# Designing an antibody Fv against a bacterial acylphosphatase

The target is a bacterial acylphosphatase, a small enzyme that hydrolyses acyl phosphates. The site spans an acidic helical surface, a lysine-bearing loop and neighbouring strands.

Target sequence: MTVERKRAQIRIAGKVQGVFFRASAREQARARNLGGWVRNNPDGTVEAVLEGPADDVEEVVEWAHHGPKAAQVDDIDVQWMDPKGDVQTFEVRR

Starting Fv: VH: QVQLQQSGAELMKPGASVKISCKATGYTSDYNYMEWVKQRPGHGLEWIGEINMYNGAANYNEKFKGKATFTADTSSNTAYMQLSSLTSEDSAVYYCARLELDRPLYIKYWGQGTSVTVSS VL: DIKMTQSPSSMYASLGERVTITCKASQDAGFLVSWFQQKPGKSPKTLIYRTSKLEDGVPSRFSGSGSGQDYSLTISSLEYEDMGIYYCLQIKVKKKTFGSGTKLEIK

A model of the two together, with the target as the first chain:
Amino acid sequence: MTVERKRAQIRIAGKVQGVFFRASAREQARARNLGGWVRNNPDGTVEAVLEGPADDVEEVVEWAHHGPKAAQVDDIDVQWMDPKGDVQTFEVRR
Amino acid sequence: QVQLQQSGAELMKPGASVKISCKATGYTSDYNYMEWVKQRPGHGLEWIGEINMYNGAANYNEKFKGKATFTADTSSNTAYMQLSSLTSEDSAVYYCARLELDRPLYIKYWGQGTSVTVSS
Amino acid sequence: DIKMTQSPSSMYASLGERVTITCKASQDAGFLVSWFQQKPGKSPKTLIYRTSKLEDGVPSRFSGSGSGQDYSLTISSLEYEDMGIYYCLQIKVKKKTFGSGTKLEIK
Repeated sequence: MTVERKRAQIRIAGKVQGVFFRASAREQARARNLGGWVRNNPDGTVEAVLEGPADDVEEVVEWAHHGPKAAQVDDIDVQWMDPKGDVQTFEVRR
Repeated sequence: QVQLQQSGAELMKPGASVKISCKATGYTSDYNYMEWVKQRPGHGLEWIGEINMYNGAANYNEKFKGKATFTADTSSNTAYMQLSSLTSEDSAVYYCARLELDRPLYIKYWGQGTSVTVSS
Repeated sequence: DIKMTQSPSSMYASLGERVTITCKASQDAGFLVSWFQQKPGKSPKTLIYRTSKLEDGVPSRFSGSGSGQDYSLTISSLEYEDMGIYYCLQIKVKKKTFGSGTKLEIK
């Protein structure tokens, strides 16, 4: 079985800032050795990029529909794209 | 080990409301989602929705908005589902199930089911 | 919404036979597919999650596979205790949907 790779760019809306979303997303992504980043946007959303093995990326995106325990995720926009290979680690951005 | 214990069978009249409980016992975390599932006789399984057991946030299948209402008592690890304005279409077995949220993410534990019968 | 089209709706098989049940998703389910067994009068029991991961305590004769829109559950050598109804479930999107079920009967 050949391991398929995917890249997702997601934007998460709701009560998602100030609830440890970025730190939790990093934990989820790093546990699976995914590359990418997460940041808070000025509009109150959280934005992330995830790249790696397809099933691992899919699982973290599904986790993001629920988020950390203090979050309330009202909506999530998911854009799937081809892997770029430009992210090797997962980091919190400003 | 987590066990989900649901309240007993209910015989209800049309137009009434019923509240079903689902209590988690054993080793459990303070954060999970409780899923609610309907199974009518001769029909399959249908997802009603879910509730965050920590903060009470709920997601509903649009078909069940206005029919089902979820609440949770975090201190007792108990979830509740209230069904309103009962009709014969609400006669079913109702299951709670626990969604594990942290590696792996899936529905792992099921309650024993609660039979609700709405008399015609 | 993702619809799960499960087939067959029922099947009849002999002990020791290889059994395969399929679910086709109306769109990419992203490997987020689980399989459940329900015996008469009992609640569902999780067999497989994330397409191919075997739940603890489930016999190794059960396996799952698939990707994209096509998923399957296989029983390599049918045992008498495997009678029941099997369901797939997708959790790729917020609204979770089950397949319609497959009743497995043993002759």

All structures and binding outcomes here are computed, not measured, and may be mistaken. Numbering is sequential along each chain. Binder residues are marked VH or VL, and unmarked residues are the target's. The starting Fv is the first lead.

## Design 1

How do VH Ala57 to Leu and VL Lys96 to Trp affect binding?

Prediction: Binding is much weaker. VH Ala57 in CDR-H2 rests against Gln72, while VL Lys96 in CDR-L3 grazes His66. Both replacements add bulk, but no reliable pose emerges to reveal any crowding.

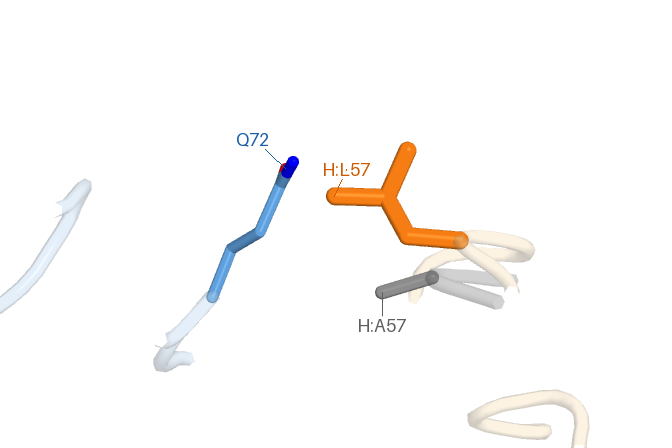
VH Ala57 to Leu near Gln72, overlaid on the earlier pose, with the old side chain gray, the new orange and target residues blue. Throughout, dashed lines are the polar contacts of just the one model drawn; the description keeps to bonds found in a majority of the models.

## Design 2

What follows from VH Tyr31 to Asp, VH Leu105 to Val, VL Glu55 to Ala and VL Ile91 to Tyr?

Prediction: The design binds far worse. In the current lead, VH Tyr31 (CDR-H1) hydrogen-bonds to the Gly67 backbone and covers Pro68 and Lys69, while VH Leu105 (CDR-H3) lies against Glu59, Glu62 and Trp63. The VL positions make little or no contact. Smaller VH side chains may sacrifice packing, though the new pose is uncertain.

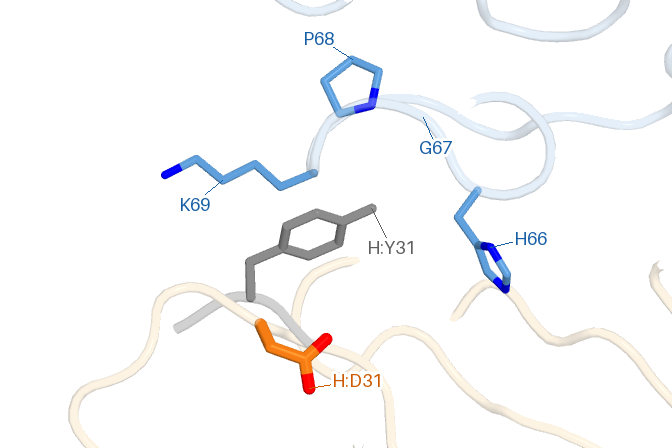
VH Tyr31 to Asp beside His66 through Lys69, overlaid on the earlier pose.

## Design 3

What about VH Tyr54 to Gly with VL Ile91 to Val?

Prediction: The pair greatly impairs binding, leaving no dependable pose. Glycine removes the CDR-H2 ring that lies against Lys69 and Ala70, plausibly a greater loss than trimming VL Ile91, which only brushes Glu62.

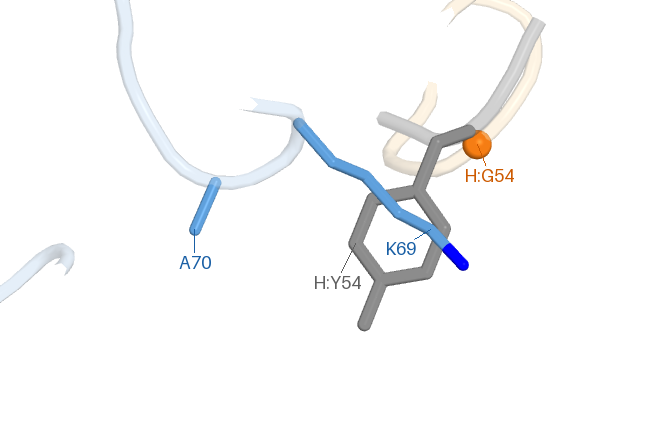
VH Tyr54 to Gly beside Lys69 and Ala70.

## Design 4

How does VH Ala57 to Leu fare with VH Leu101 to Ile?

Prediction: Binding is far weaker. The original residues contact Gln72 and His66, respectively. Both substitutions stay hydrophobic, and without a trustworthy pose the contacts offer no explanation.

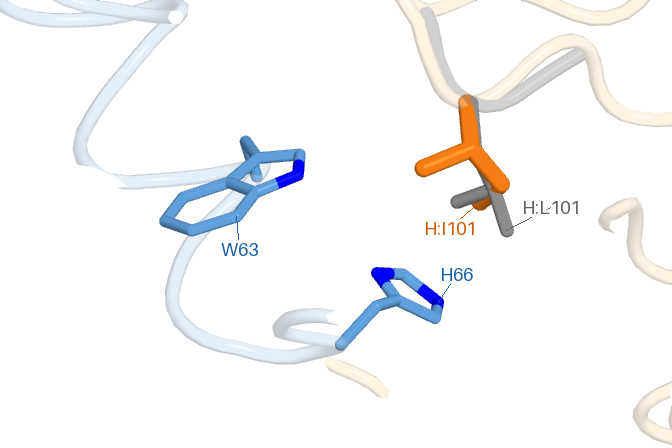
VH Leu101 to Ile near Trp63 and His66.

## Design 5

What do VH Asn52 to Gln and VL Leu32 to Val do?

Prediction: They weaken binding sharply, and the pose is unresolved. VH Asn52 hydrogen-bonds to the Lys69 backbone, and VL Leu32 (CDR-L1) sits against Glu58, Glu59 and Glu62. Lengthening one and shortening the other may spoil those fits.

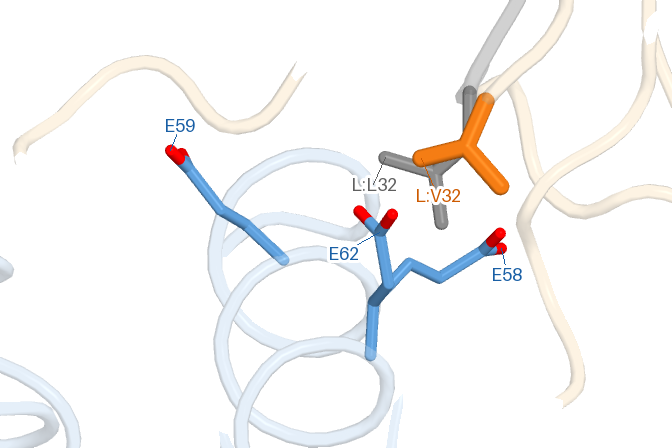
VL Leu32 to Val beside Glu58, Glu59 and Glu62.

## Design 6

How does the Fv respond to VH Tyr31 to Arg and VL Asp28 to Ser?

Prediction: It binds worse. Arginine puts a positive charge where the ring meets Lys69, and serine cannot keep VL Asp28's salt bridge to Lys6. Either could outweigh relieving repulsion from Glu58, but the pose is uncertain.

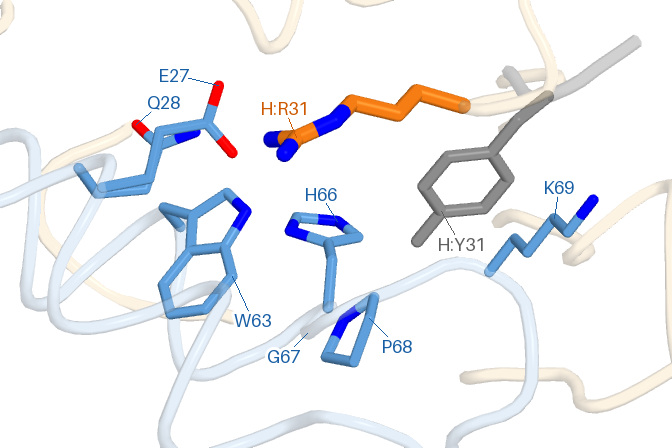
VH Tyr31 to Arg near Trp63 and His66 through Lys69.

## Design 7

What happens with VH Tyr33 to Arg and VH Pro104 to Gly?

Prediction: Binding becomes much weaker, with no credible pose. VH Tyr33 loses the ring that lies against His66. VH Pro104 hardly reaches Glu59, but glycine there may loosen CDR-H3.

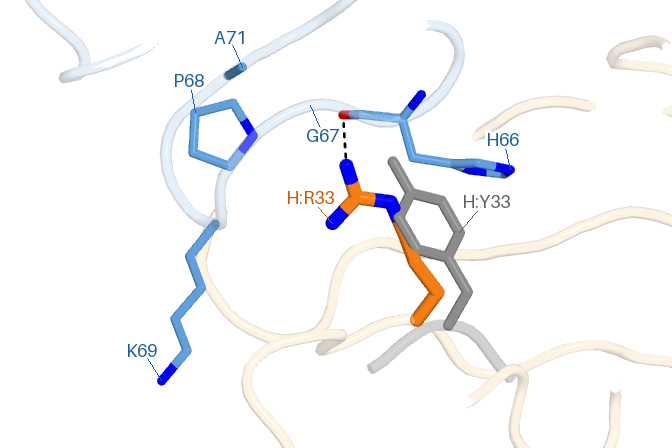
VH Tyr33 to Arg near His66 through Lys69.

## Design 8

What comes of VH Leu101 to Ile, VH Arg103 to Pro, VH Leu105 to Ile and VL Glu55 to Ala?

Prediction: Binding is stronger, and this design becomes the current lead. VH Arg103 sits close to the like-charged Arg32, whereas proline settles against Glu59 and Trp63. VH Ile101 keeps His66, VH Ile105 keeps Glu62 and Trp63 but releases Glu59, and VL Ala55 makes no steady contact.

The pose shifts: VH Tyr31 gains a hydrogen bond to the His66 backbone, while VH Tyr33, VH Glu50 and VH Asn52 lose contacts. Reduced repulsion may help, but no substitution is tested alone.

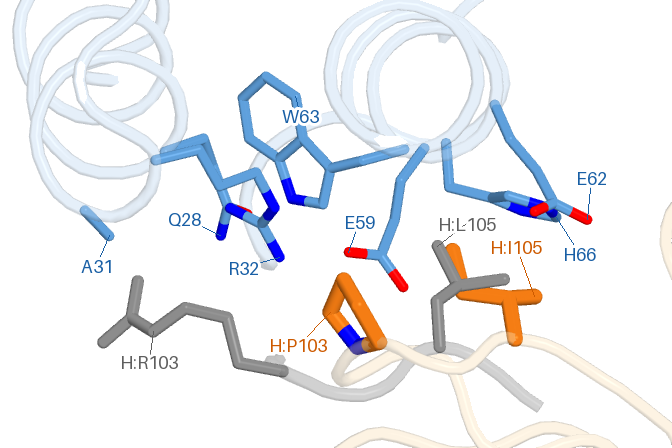
VH Arg103 to Pro and VH Leu105 to Ile near Arg32, Glu59, Glu62 and Trp63.

## Design 9

What is the effect of VH Tyr31 to Asp with VH Ala57 to Leu?

Prediction: The design binds much worse and has no reliable pose. VH Ala57 now lacks steady contact, so the likelier cost is losing VH Tyr31's packing and its hydrogen bonds to the His66 and Gly67 backbones.

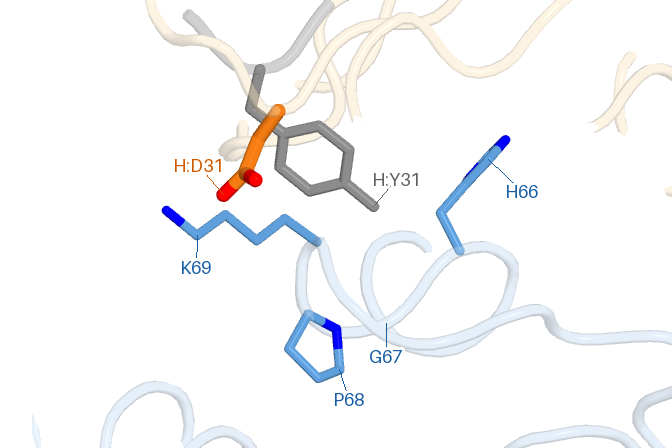
VH Tyr31 to Asp beside His66 through Lys69.

## Design 10

What does VL Ile91 to Lys do alone?

Prediction: It strengthens binding and is carried forward. Where isoleucine only brushes Glu62, the longer, positive lysine forms a salt bridge from CDR-L3, probably explaining the gain. VL Arg50 gives up its own bridge to Glu62, and VH Tyr33 regains His66.

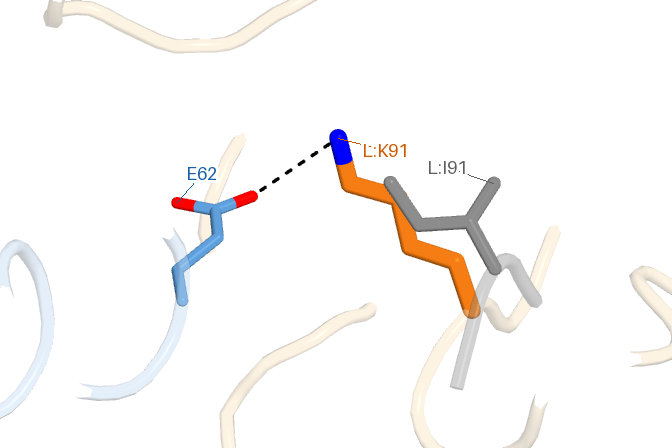
VL Ile91 to Lys beside Glu62.

## Design 11

How do VH Tyr31 to Phe, VH Asn55 to Arg, VL Phe31 to Glu and VL Lys94 to Arg fare together?

Prediction: Binding is weaker. VH Phe31 still covers Pro68 and Lys69 but lacks the hydroxyl for bonding to Gly67. VH Arg55 loses the hydrogen bond to the Lys69 backbone. VL Glu31 trades packing on Glu58, Val61 and Trp80 for a like charge near Glu58. VL Arg94, though still positive, loses the Asp74 salt bridge. Any of these may contribute.

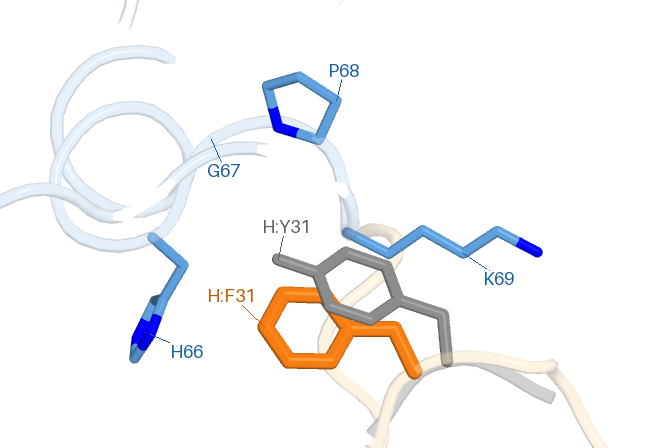
VH Tyr31 to Phe beside His66 through Lys69.

## Design 12

What results from VH Ala57 to Leu with VL Gly30 to Asp?

Prediction: The pair improves binding, giving a new current lead. Neither original residue makes steady contact. VL Asp30 in CDR-L1 now rests against Trp80 and hydrogen-bonds to it, while VH Leu57 just grazes Gln72. VL Arg50 also recovers its Glu62 bridge. Aspartate seems the likelier contributor, though it is not isolated. Leucine, present in three weaker designs, is evidently tolerated here.

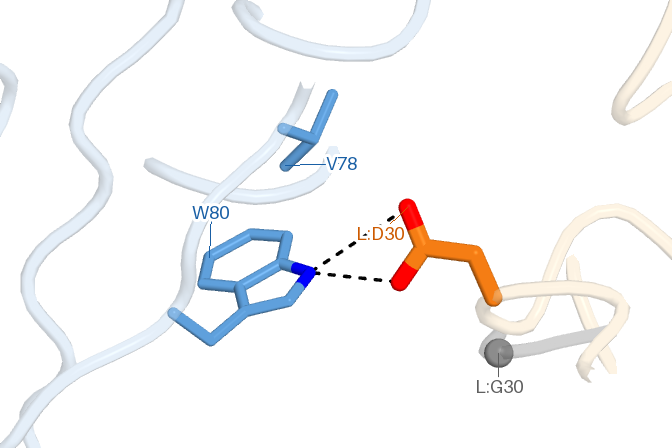
VL Gly30 to Asp near Val78 and Trp80.

## Design 13

What does VL Arg50 to Asn do alone?

Prediction: It impairs binding. From CDR-L2, arginine forms salt bridges with Asp55, Glu58, Glu59 and Glu62. Short, neutral asparagine manages only a hydrogen bond to Glu62, suggesting that this acidic cluster needs reach and positive charge.

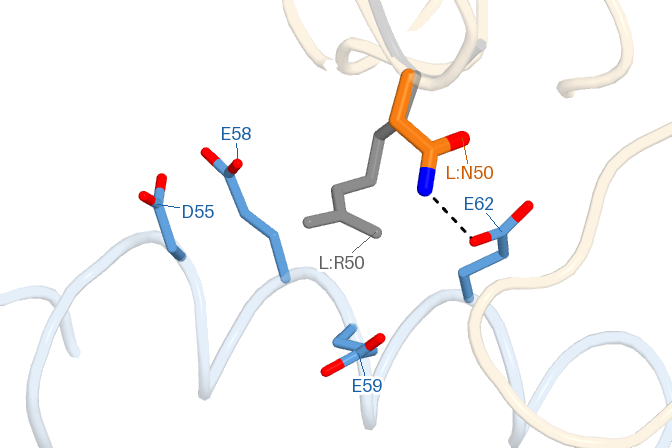
VL Arg50 to Asn facing Asp55, Glu58, Glu59 and Glu62.

## Design 14

What about VH Tyr33 to Leu, VH Asn55 to Val, VL Arg50 to His and VL Lys92 to Arg?

Prediction: Binding is far weaker. Histidine, shorter and mostly neutral, touches Glu58 but forms none of VL Arg50's salt bridges, echoing design 13. VH Leu33 only skims His66, and VL Lys53 loses its bridge to Asp55. VH position 55 and VL position 92 remain marginal contacts.

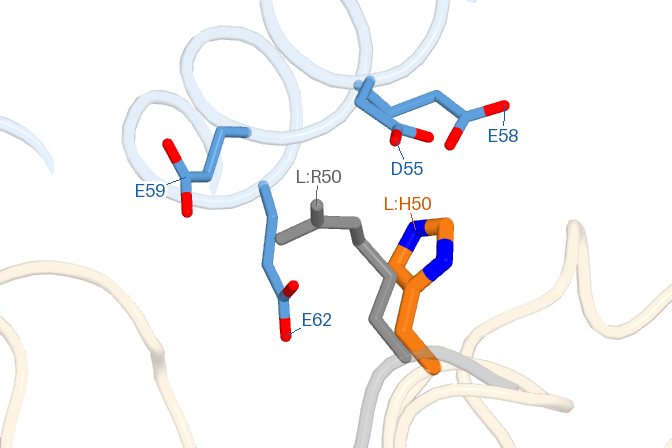
VL Arg50 to His facing Asp55, Glu58, Glu59 and Glu62.

## Design 15

What follows from VH Tyr31 to Thr and VH Pro104 to Ala?

Prediction: They weaken binding greatly. Neither new residue holds steady contact. Threonine has a hydroxyl but seems too short to reach His66 through Lys69 as tyrosine does. VH Asp30 also loses its Lys69 salt bridge, and new contacts nearby apparently cannot compensate.

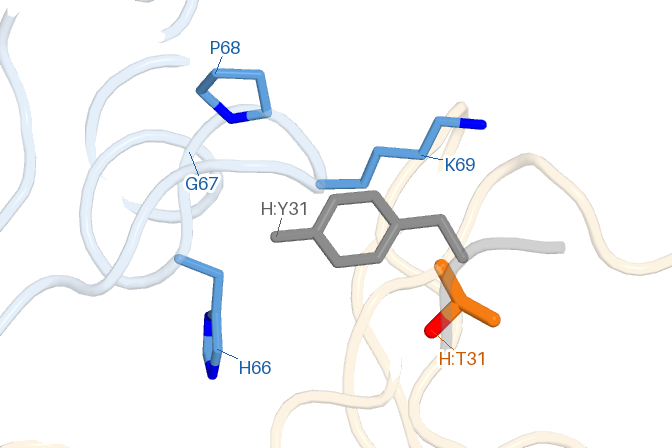
VH Tyr31 to Thr beside His66 through Lys69.

## Design 16

How do VH Asp30 to Trp, VH Tyr54 to Leu, VH Ile101 to Val and VL Lys92 to Asp affect binding?

Prediction: The design binds far worse, with no dependable pose. The substitutions remove a salt bridge and a ring contact at Lys69, shorten the side chain against His66, and reverse a charge near His65. Their separate effects are unknown.

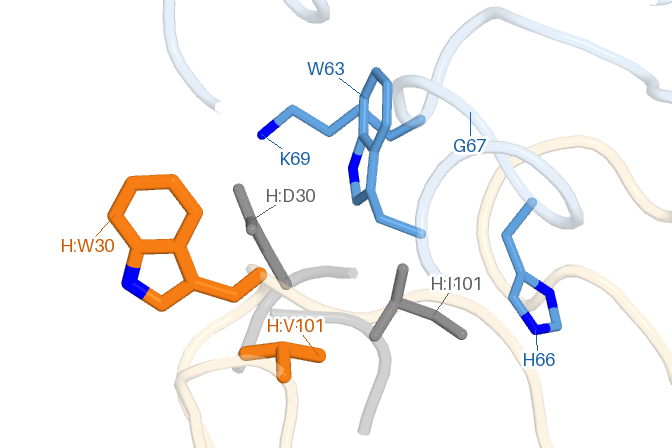
VH Ile101 to Val and VH Asp30 to Trp near Trp63, His66, Gly67 and Lys69, overlaid on the earlier pose.

## What this target wants from a binder

Design 12, which includes the substitutions from designs 8 and 10, is the best overall. It has a confidently modelled interface and is predicted to bind far better than the starting Fv.

Final Fv: VH: QVQLQQSGAELMKPGASVKISCKATGYTSDYNYMEWVKQRPGHGLEWIGEINMYNGLANYNEKFKGKATFTADTSSNTAYMQLSSLTSEDSAVYYCARLEIDPPIYIKYWGQGTSVTVSS VL: DIKMTQSPSSMYASLGERVTITCKASQDADFLVSWFQQKPGKSPKTLIYRTSKLADGVPSRFSGSGSGQDYSLTISSLEYEDMGIYYCLQKKVKKKTFGSGTKLEIK

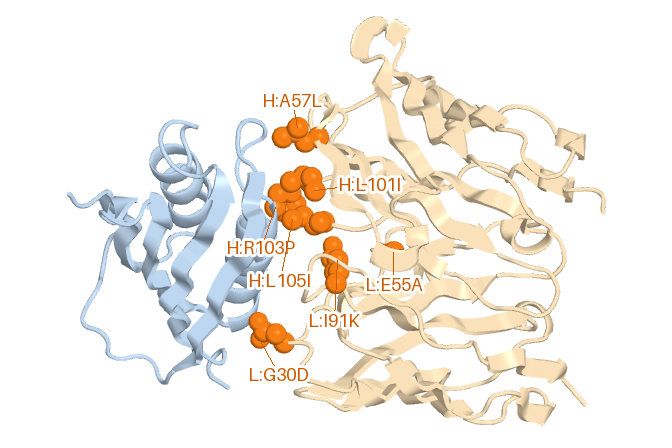
The final complex, with the target pale blue, the binder pale orange and side chains that differ from the start as orange spheres.

The predictions most clearly favor long, positive side chains facing the acidic helix: VL Arg50 across Asp55, Glu58, Glu59 and Glu62, and VL Lys91 at Glu62. Each is supported by a single substitution.

The remaining preferences are inferred from combined substitutions and modelled contacts. The stretch from His66 to Lys69 suits VH Tyr31, with both ring and hydroxyl, flanked by VH Tyr33 and VH Tyr54, while VH Asp30 pairs with Lys69. Nonpolar VH Ile101, VH Pro103 and VH Ile105 fit against His66, Glu59, Glu62 and Trp63. At the edges, VL Asp30 accepts a hydrogen bond from Trp80, and VL Lys94 reaches Val73 and Asp74.

The predictions argue against replacing VL Arg50 with a short, neutral residue, removing the contacting tyrosines, or placing like charges beside Arg32 or Glu58.